Scientist: My starting design is an antibody Fv against a plasmid stabilization protein from Verrucomicrobiae.

Target: MLDFQFHPEADREADHEFDYLRIHGGDIVASRFLDALEHAIHSCRSHPLLYRMFDKNIRRVILHKPFGEYYLPFVVLDKTIYILAVAHAKRKPFYWRDRLGDTKSL

Starting design: VH: EVQLQESGPSLVKPSQTLSLTCSVTGDYKGFVLWNWIRKFPGNKLEYMGYITSTGYERYNPSLKSRISITRDTSKNQYYLQLNSVTTEDTATYYCARSKFSISNLYWGQGTTLTVSS VL: DVLMTQTPLSLPVSLGDQASISCRSSQSLLFIKDLTFLEWYLQKPGQSPKLLIYKVSNRASGVPDRFSGSGSGTDFTLKISRVEAEDLGVYYCFQGLYFPPTFGAGTKLELK

Here is the predicted structure of the unmutated complex.
């Protein structure tokens, strides 16, 4: 199982989405989102190469139902998963792409 | 504001199991890691492991056969158990909060546990 | 495990001195591009450790600007430009990039 790191903005996005779901859907919904998020992280750490490349070297894991509108774009770096975002599908596609920086140095 | 308080016995006999509690107050909701770290006599620090609020756990391989970290979310408590202790497990034990990464640790007060016959 | 070698282990100073503490890691802490995961903690007498510096050179909230961190790759330095009494205690370098996280052995900053 690989190590993982979050981009600082991915941390903020996770907090923001948790708070949004808690306010509008209640504590039970927010707790289930947290479960889905942690499960997705665990899954991509355990089996990173099962997630096909989605954009160049960037892969994604989609959160399980009912949170299928959320996904985690990530890259595999040597011994570590780098999670770029906690993204909602309604946001601008690839808005998180420049969080990776210069991909030629990978 | 999040507050962390470790508690448990101050003395345990060799070969027994140590059990400590981290009590958390304040708003800690979201994806966080609840870490356990110990400080030996002589000031050496050792990372022990973590649990998430939802129950995913990871342990230092050096402790893997002896360590267990558990939780009770209704009480906002996180528990450390270390089996088959020796005098070399005498230390001050801390719980510490971090975000998704094991970084920017926010430490509890610490509790000292002595292993002695 | 990533070995963190910290020198010196004891650093006696007079108030107002400049102090310098070295930390060397057994492998690079550069994660990607400019993200290097090296932290410094200070444990004052009778207190818990507190974050001082993160990502090599960023001061945590409330940390005075007399503290500065520098370095790259495997070699890192913490400097205190003018030591004050409140700076006394044990300093640890720390990496959480590779599991298990590891600490340096500590540097005790103490009065001569």

How does it sit?

Colleague: The structures and binding effects here are all computed, not measured. Numbering is sequential along each chain; H: and L: mark the binder's heavy and light chains, and target residues have no prefix. Heavy CDR1 and CDR2 lie against the target's helices, around F18 and from L34 to R45. Heavy CDR3 reaches F6, D11 and their neighbours, while the light chain covers strand residues including Q5 and Y82. We compare each mutant with the baseline, the best design so far.

Scientist: H:F100 in CDR3 packs against F6, D11, A14 and L37. Is H:F100T worth it?

Colleague: Probably not; binding is predicted to fall sharply. Threonine keeps F6 and hydrogen-bonds to D11, but loses A14 and L37. A small polar side chain likely cannot fill this largely hydrophobic space.

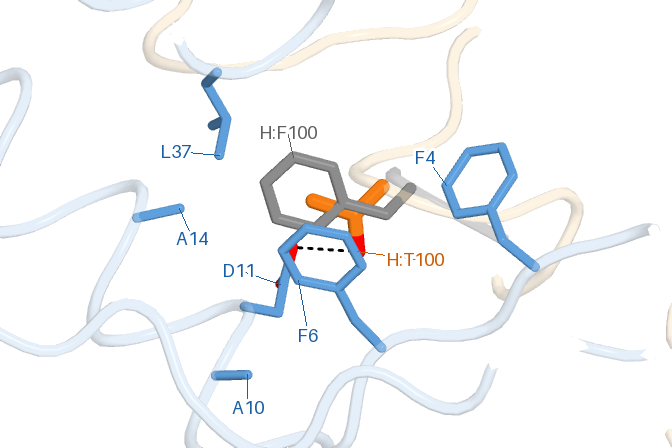
H:F100T near F6, D11, A14 and L37, with the old side chain gray, the new one orange and target residues blue. Each close-up shows one of several predicted models, with close polar atoms joined by dashes; a bond that most other predictions lack is treated as absent in the text.

Scientist: H:Y56 in CDR2 lies against E38, H39 and H42, and L:F37 in CDR1 against Q5. I only have budget for improvements. Does H:Y56F with L:F37Q qualify?

Colleague: It doesn't; predicted binding goes down. The pose shifts, H:F56 loses H39, and L:Q37 meets P8 instead of Q5. Either the tyrosine hydroxyl or the light-chain ring may have helped seat the binder.

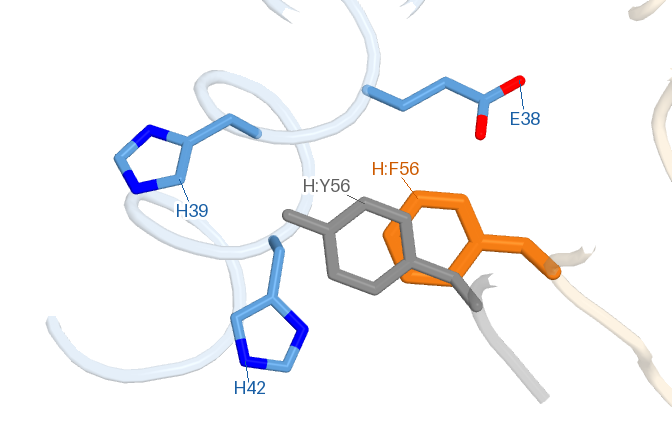
H:Y56F beside E38, H39 and H42.

Scientist: H:F31 in CDR1 touches E38 and I41, and H:S101 hydrogen-bonds to Q5. What happens with H:F31V and H:S101D?

Colleague: Modelled binding gets weaker. Valine contacts A14, F18 and L34 instead, aspartate only grazes Q5 and F6, and H:K99 loses its salt bridge to D15. Valine may be too short, or the added acid unwelcome near D11 and D15.

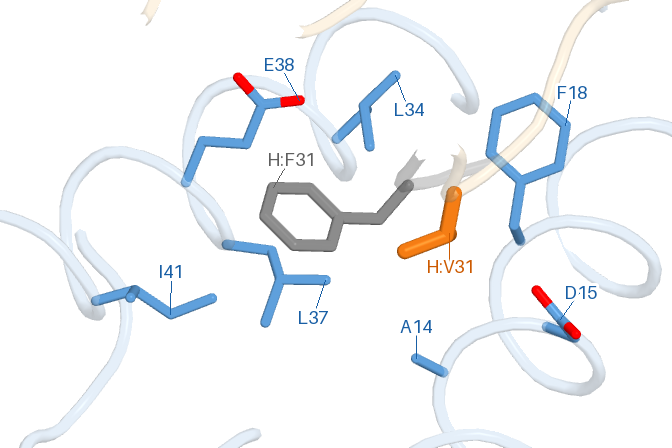
H:F31V among A14, F18, L34, E38 and I41.

Scientist: H:Y50 in CDR2 hydrogen-bonds to R45, and H:Y56 rests on the same helix. Can H:Y50R with H:Y56R out-bind the baseline?

Colleague: No, the prediction is roughly a tie. H:R56 forms salt bridges with D35 and E38, but H:R50 puts a positive charge near R45. Attraction and repulsion may cancel. We keep the starting design.

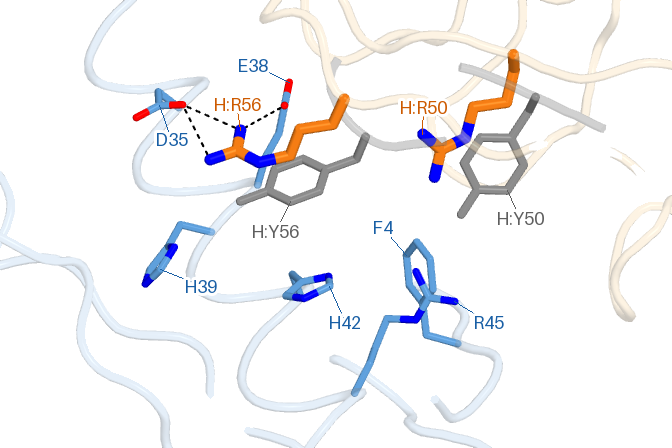
H:Y50R and H:Y56R with D35, E38, H42 and R45.

Scientist: I'm thinking about H:T54K. That CDR2 threonine touches L34, D35 and E38, and hydrogen-bonds to E38. Worth it?

Colleague: Probably not; a drop in binding is expected. Lysine lies against D35 and E38, with a backbone hydrogen bond to E38, yet forms no salt bridge. H:F100 also loses D11 and A14. The spot may accommodate a long, charged side chain poorly.

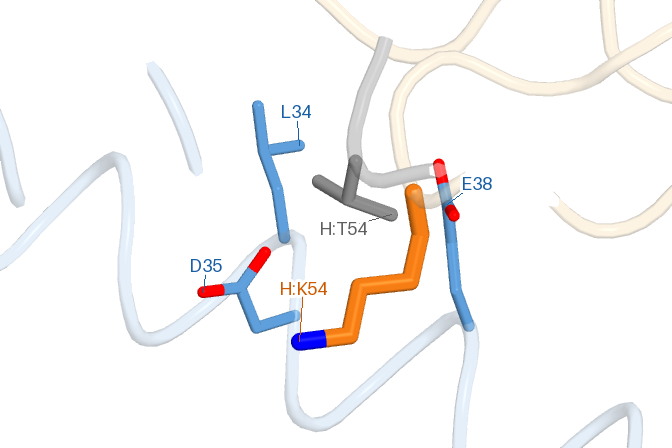
H:T54K next to L34, D35 and E38.

Scientist: L:I32 in CDR1 contacts L77, Y82 and L100, and L:L97 in CDR3 contacts Q5. Does L:I32R with L:L97M earn a place in the budget?

Colleague: It doesn't; predicted binding drops steeply. No reliable pose emerges, so contacts cannot explain it. Arginine on that hydrophobic patch is a plausible cause, though methionine could contribute.

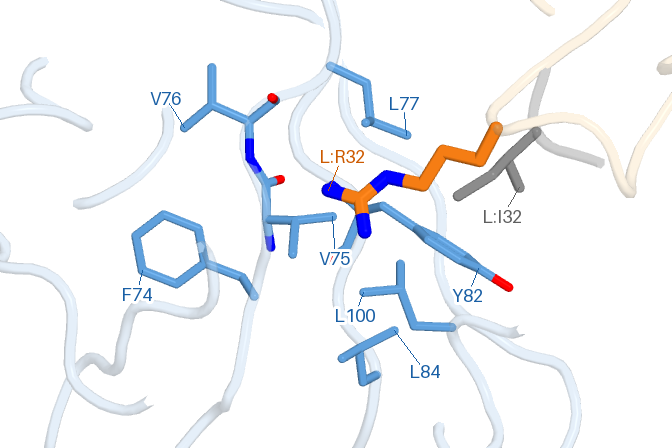
L:I32R laid onto the earlier design's pose, near L77, Y82 and L100.

Scientist: What if we go with H:Y50S and L:K33R? The tyrosine bonds to R45, and the lysine touches G101.

Colleague: Binding is predicted to get much weaker, and the binder has no dependable placement. Shrinking the tyrosine might remove support from the neighbouring loops, but neither mutation can be singled out.

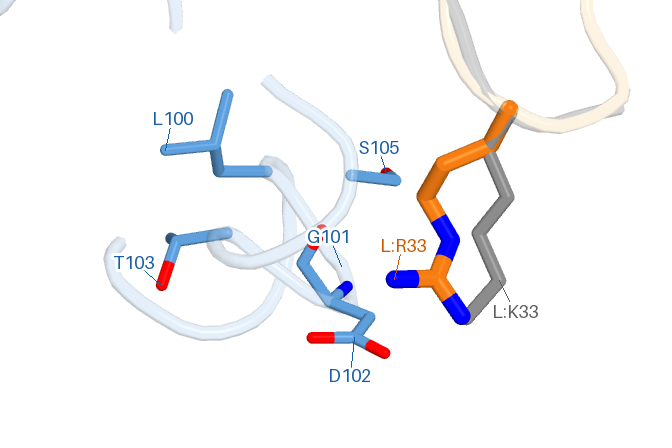
L:K33R overlaid on the earlier design's pose, near L100, G101 and D102.

Scientist: L:Y98 in CDR3 only brushes D3 and T80. Can L:Y98H beat the baseline?

Colleague: No, they come out about level in the prediction. Histidine just skims D3, and L:I32 loses L77. This position probably contributes little with either ring. The baseline stays.

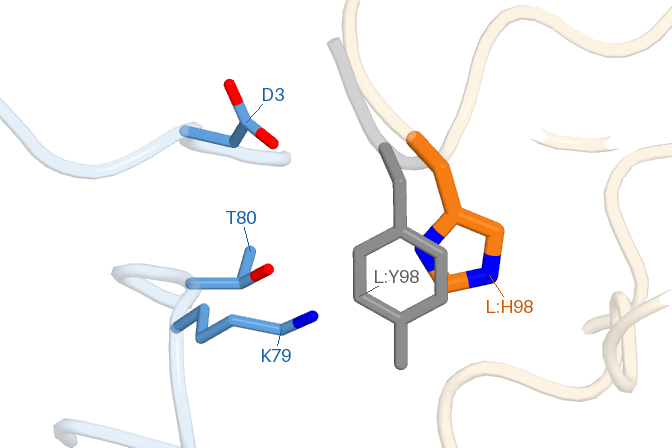
L:Y98H near D3, K79 and T80.

Scientist: H:T52 in CDR2 touches and hydrogen-bonds to E38, while L:F31 in CDR1 sits against Q5, L77, T80 and Y82. Are H:T52H and L:F31M worth making together?

Colleague: Probably not; a large loss of binding is predicted. The pose is too uncertain to read contacts from. Histidine might crowd E38, or flexible methionine might be a poor substitute for a flat ring on the strands.

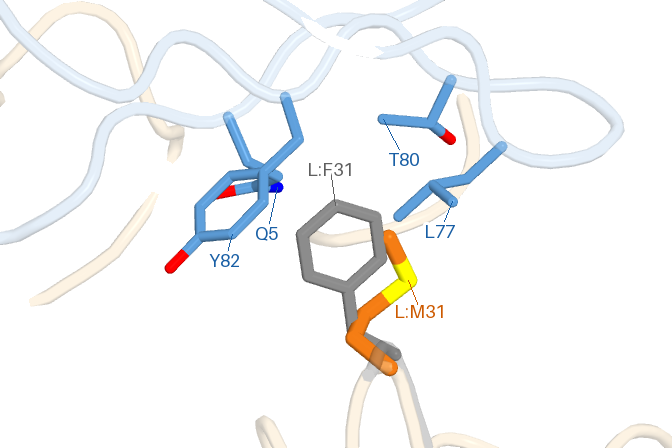
L:F31M placed on the earlier design's pose, with Q5, L77, T80 and Y82.

Scientist: H:T54 contacts L34, D35 and E38, whereas L:D34 in CDR1 has no lasting target contact. Does H:T54A with L:D34G qualify for the budget?

Colleague: It qualifies; predicted binding goes up, and this becomes the baseline. Alanine sits against D35 and E38 with a backbone hydrogen bond to E38, so the threonine hydroxyl seems dispensable. Glycine makes no steady contact, but its neighbour L:L35 gains P8. A compact H:54 may fit the helix well, or glycine may relax the light-chain loop; the credit cannot be divided.

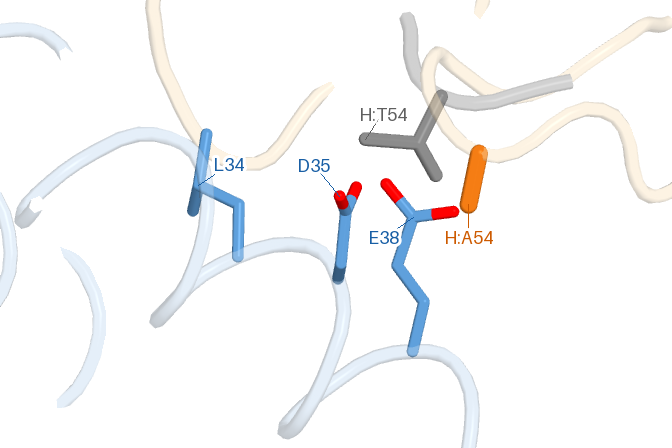
H:T54A against L34, D35 and E38.

Scientist: In this baseline, H:Y50 hardly reaches R45, and H:S53 hardly reaches E38. What happens with H:Y50R and H:S53F?

Colleague: Computed binding weakens. Phenylalanine packs against S31 and L34, but arginine again sits near R45. H:Y56 loses a hydrogen bond to H39, and H:K99 a salt bridge to D11. Repulsion is a likely cost, this time without H:R56 to offset it.

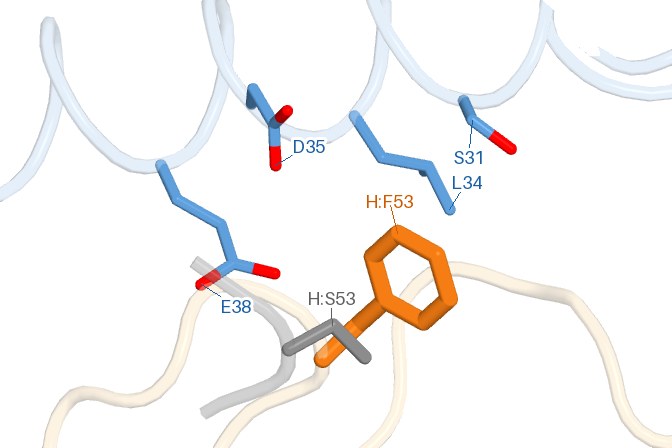
H:S53F with S31, L34, D35 and E38.

Scientist: In heavy CDR1, H:D27 now forms a salt bridge with R22, and H:K29 rests on F18. Can H:D27Y with H:K29Y out-bind the baseline?

Colleague: No, it is predicted to fall short. Both tyrosines hydrogen-bond to R22, and H:Y29 keeps F18, but H:F31 slips off F6 and L34. Neutral hydrogen bonds may not repay the lost charge pair and disturbed packing.

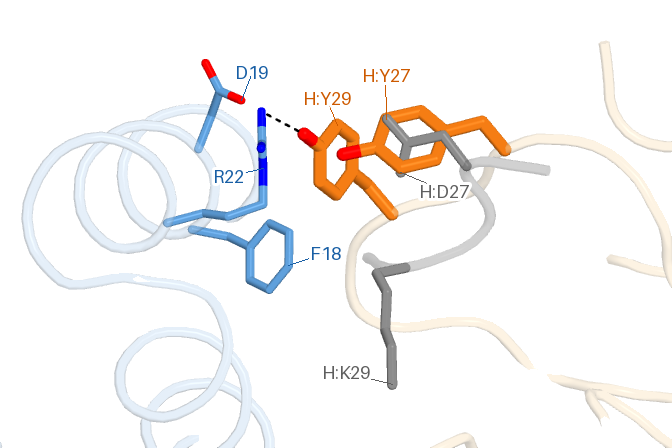
H:D27Y and H:K29Y near F18, D19 and R22.

Scientist: H:Y56 contacts E38 and H42 and bonds to H39; L:F31 covers Q5, T80 and Y82. Would H:Y56T with L:F31M be worthwhile?

Colleague: Probably not; predicted binding falls a long way. The binder shifts, putting threonine against F4 and R45 and methionine against H7, P8 and D102. H:T52 also loses E38. The rings probably help hold the pose. Both mutants containing L:F31M fare badly, though each carries another mutation.

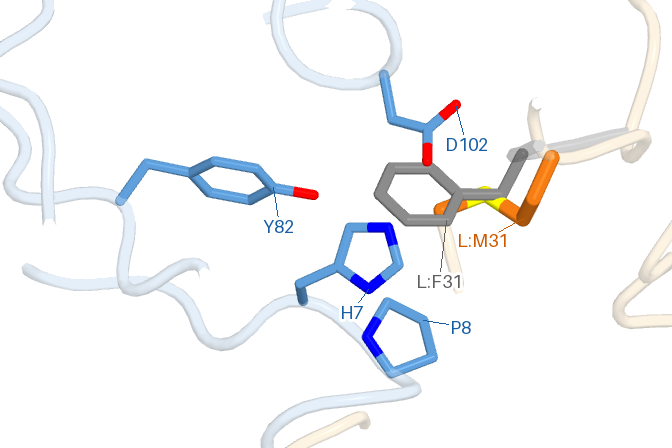
L:F31M near H7, P8, Y82 and D102, with the old binder laid onto the new pose.

Scientist: H:S53 only grazes E38, and H:S103 in CDR3 has no consistent target contact. Should my budget cover H:S53F with H:S103N?

Colleague: It should; binding is expected to rise, so both join the baseline. Phenylalanine again covers S31 and L34, while asparagine stays off the target and H:K99 loses its bridge to D11. Added hydrophobic packing is a plausible reason, which would point to H:Y50R as the earlier liability. An indirect benefit from asparagine remains possible.

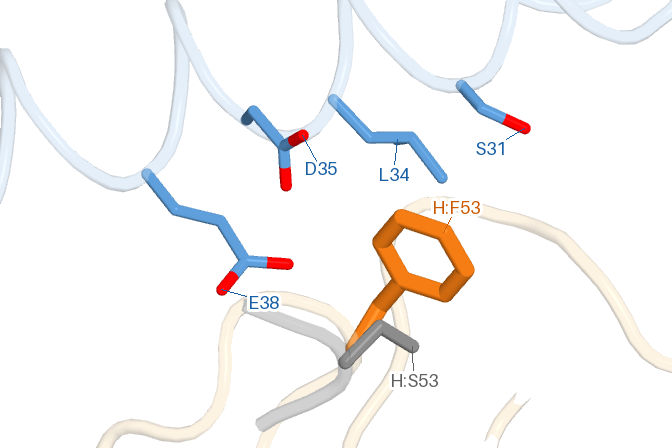
H:S53F beside S31, L34, D35 and E38.

Scientist: H:F31 now touches F6, A14, L34, L37 and I41. What does H:F31L do to binding?

Colleague: It improves in the prediction, and we carry it forward. Leucine keeps F6, L34, L37 and I41, and H:S101 regains its hydrogen bond to Q5. Leucine may fit this hydrophobic groove more comfortably than the ring, while reaching further than valine could.

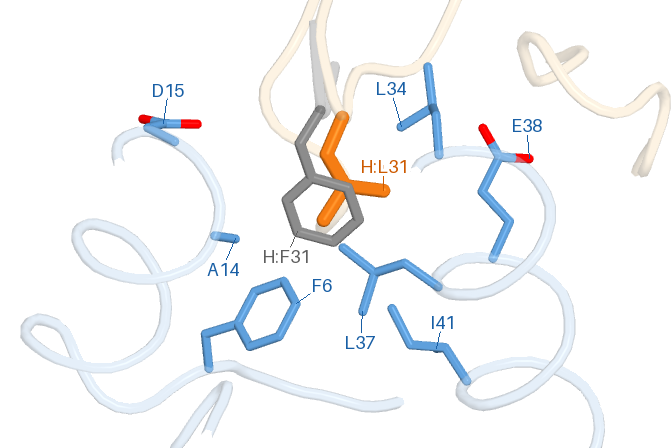
H:F31L among F6, A14, L34, L37 and I41.

Scientist: H:F100 now lies against F4, E38 and I41, and L:F31 against Q5, L77, T80 and Y82. Can H:F100K with L:F31T outdo the baseline?

Colleague: No, it falls far short in the prediction. Lysine turns toward F6 and forms salt bridges with D11 and D15. Threonine hydrogen-bonds to Q5 but loses L77, T80 and Y82. As with H:F100T, new polar contacts apparently cannot replace aromatic packing, although here either mutation could dominate.

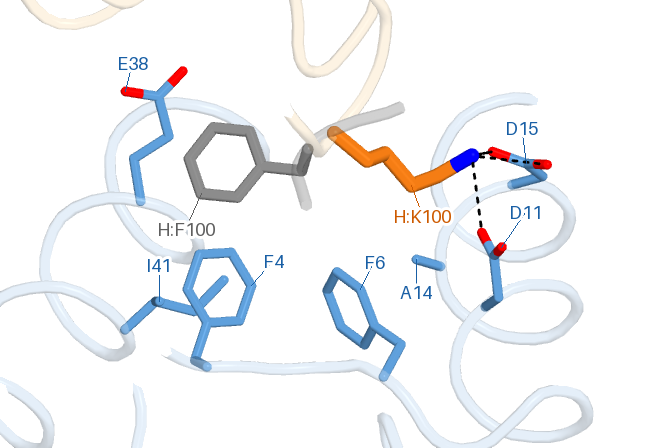
H:F100K with F4, F6, D11, D15, E38 and I41.

Scientist: Which design is best overall?

Colleague: The one carrying H:F31L, H:S53F, H:T54A, H:S103N and L:D34G. It is predicted to bind far better than the start, and its interface is modelled with confidence.

Final design: VH: EVQLQESGPSLVKPSQTLSLTCSVTGDYKGLVLWNWIRKFPGNKLEYMGYITFAGYERYNPSLKSRISITRDTSKNQYYLQLNSVTTEDTATYYCARSKFSINNLYWGQGTTLTVSS VL: DVLMTQTPLSLPVSLGDQASISCRSSQSLLFIKGLTFLEWYLQKPGQSPKLLIYKVSNRASGVPDRFSGSGSGTDFTLKISRVEAEDLGVYYCFQGLYFPPTFGAGTKLELK

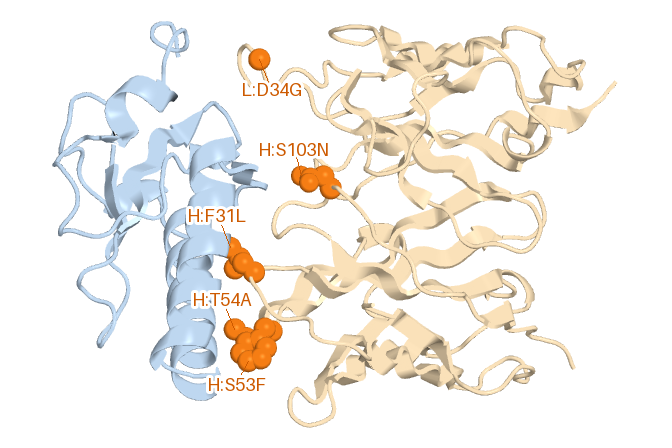
The whole final complex, with the target pale blue, the binder pale orange and side chains that differ from the start as orange spheres.

Scientist: So what does this target want from a binder?

Colleague: The predictions favor well-fitted hydrophobic side chains: leucine at H:31 between F6, L34, L37 and I41, and phenylalanine at H:100 against F4 and I41. Evidence from paired mutations also supports phenylalanine at H:53 over L34, phenylalanine at L:31 on the strands, and isoleucine at L:32 by Y82.

Along the helix, they favor a small residue at H:54, threonine bonding to E38 at H:52, and tyrosine by H39 and H42 at H:56, though arginine there ties when paired with H:R50. The best design also pairs H:D27 with R22, H:R58 with D3, H:K99 with D11 and H:S101 with Q5.

They weigh against lysine at H:54, probably against positive charge at H:50 near R45, and most clearly against trading hydrophobic packing at H:100 or in light CDR1 for polar side chains, even when new hydrogen bonds or salt bridges form.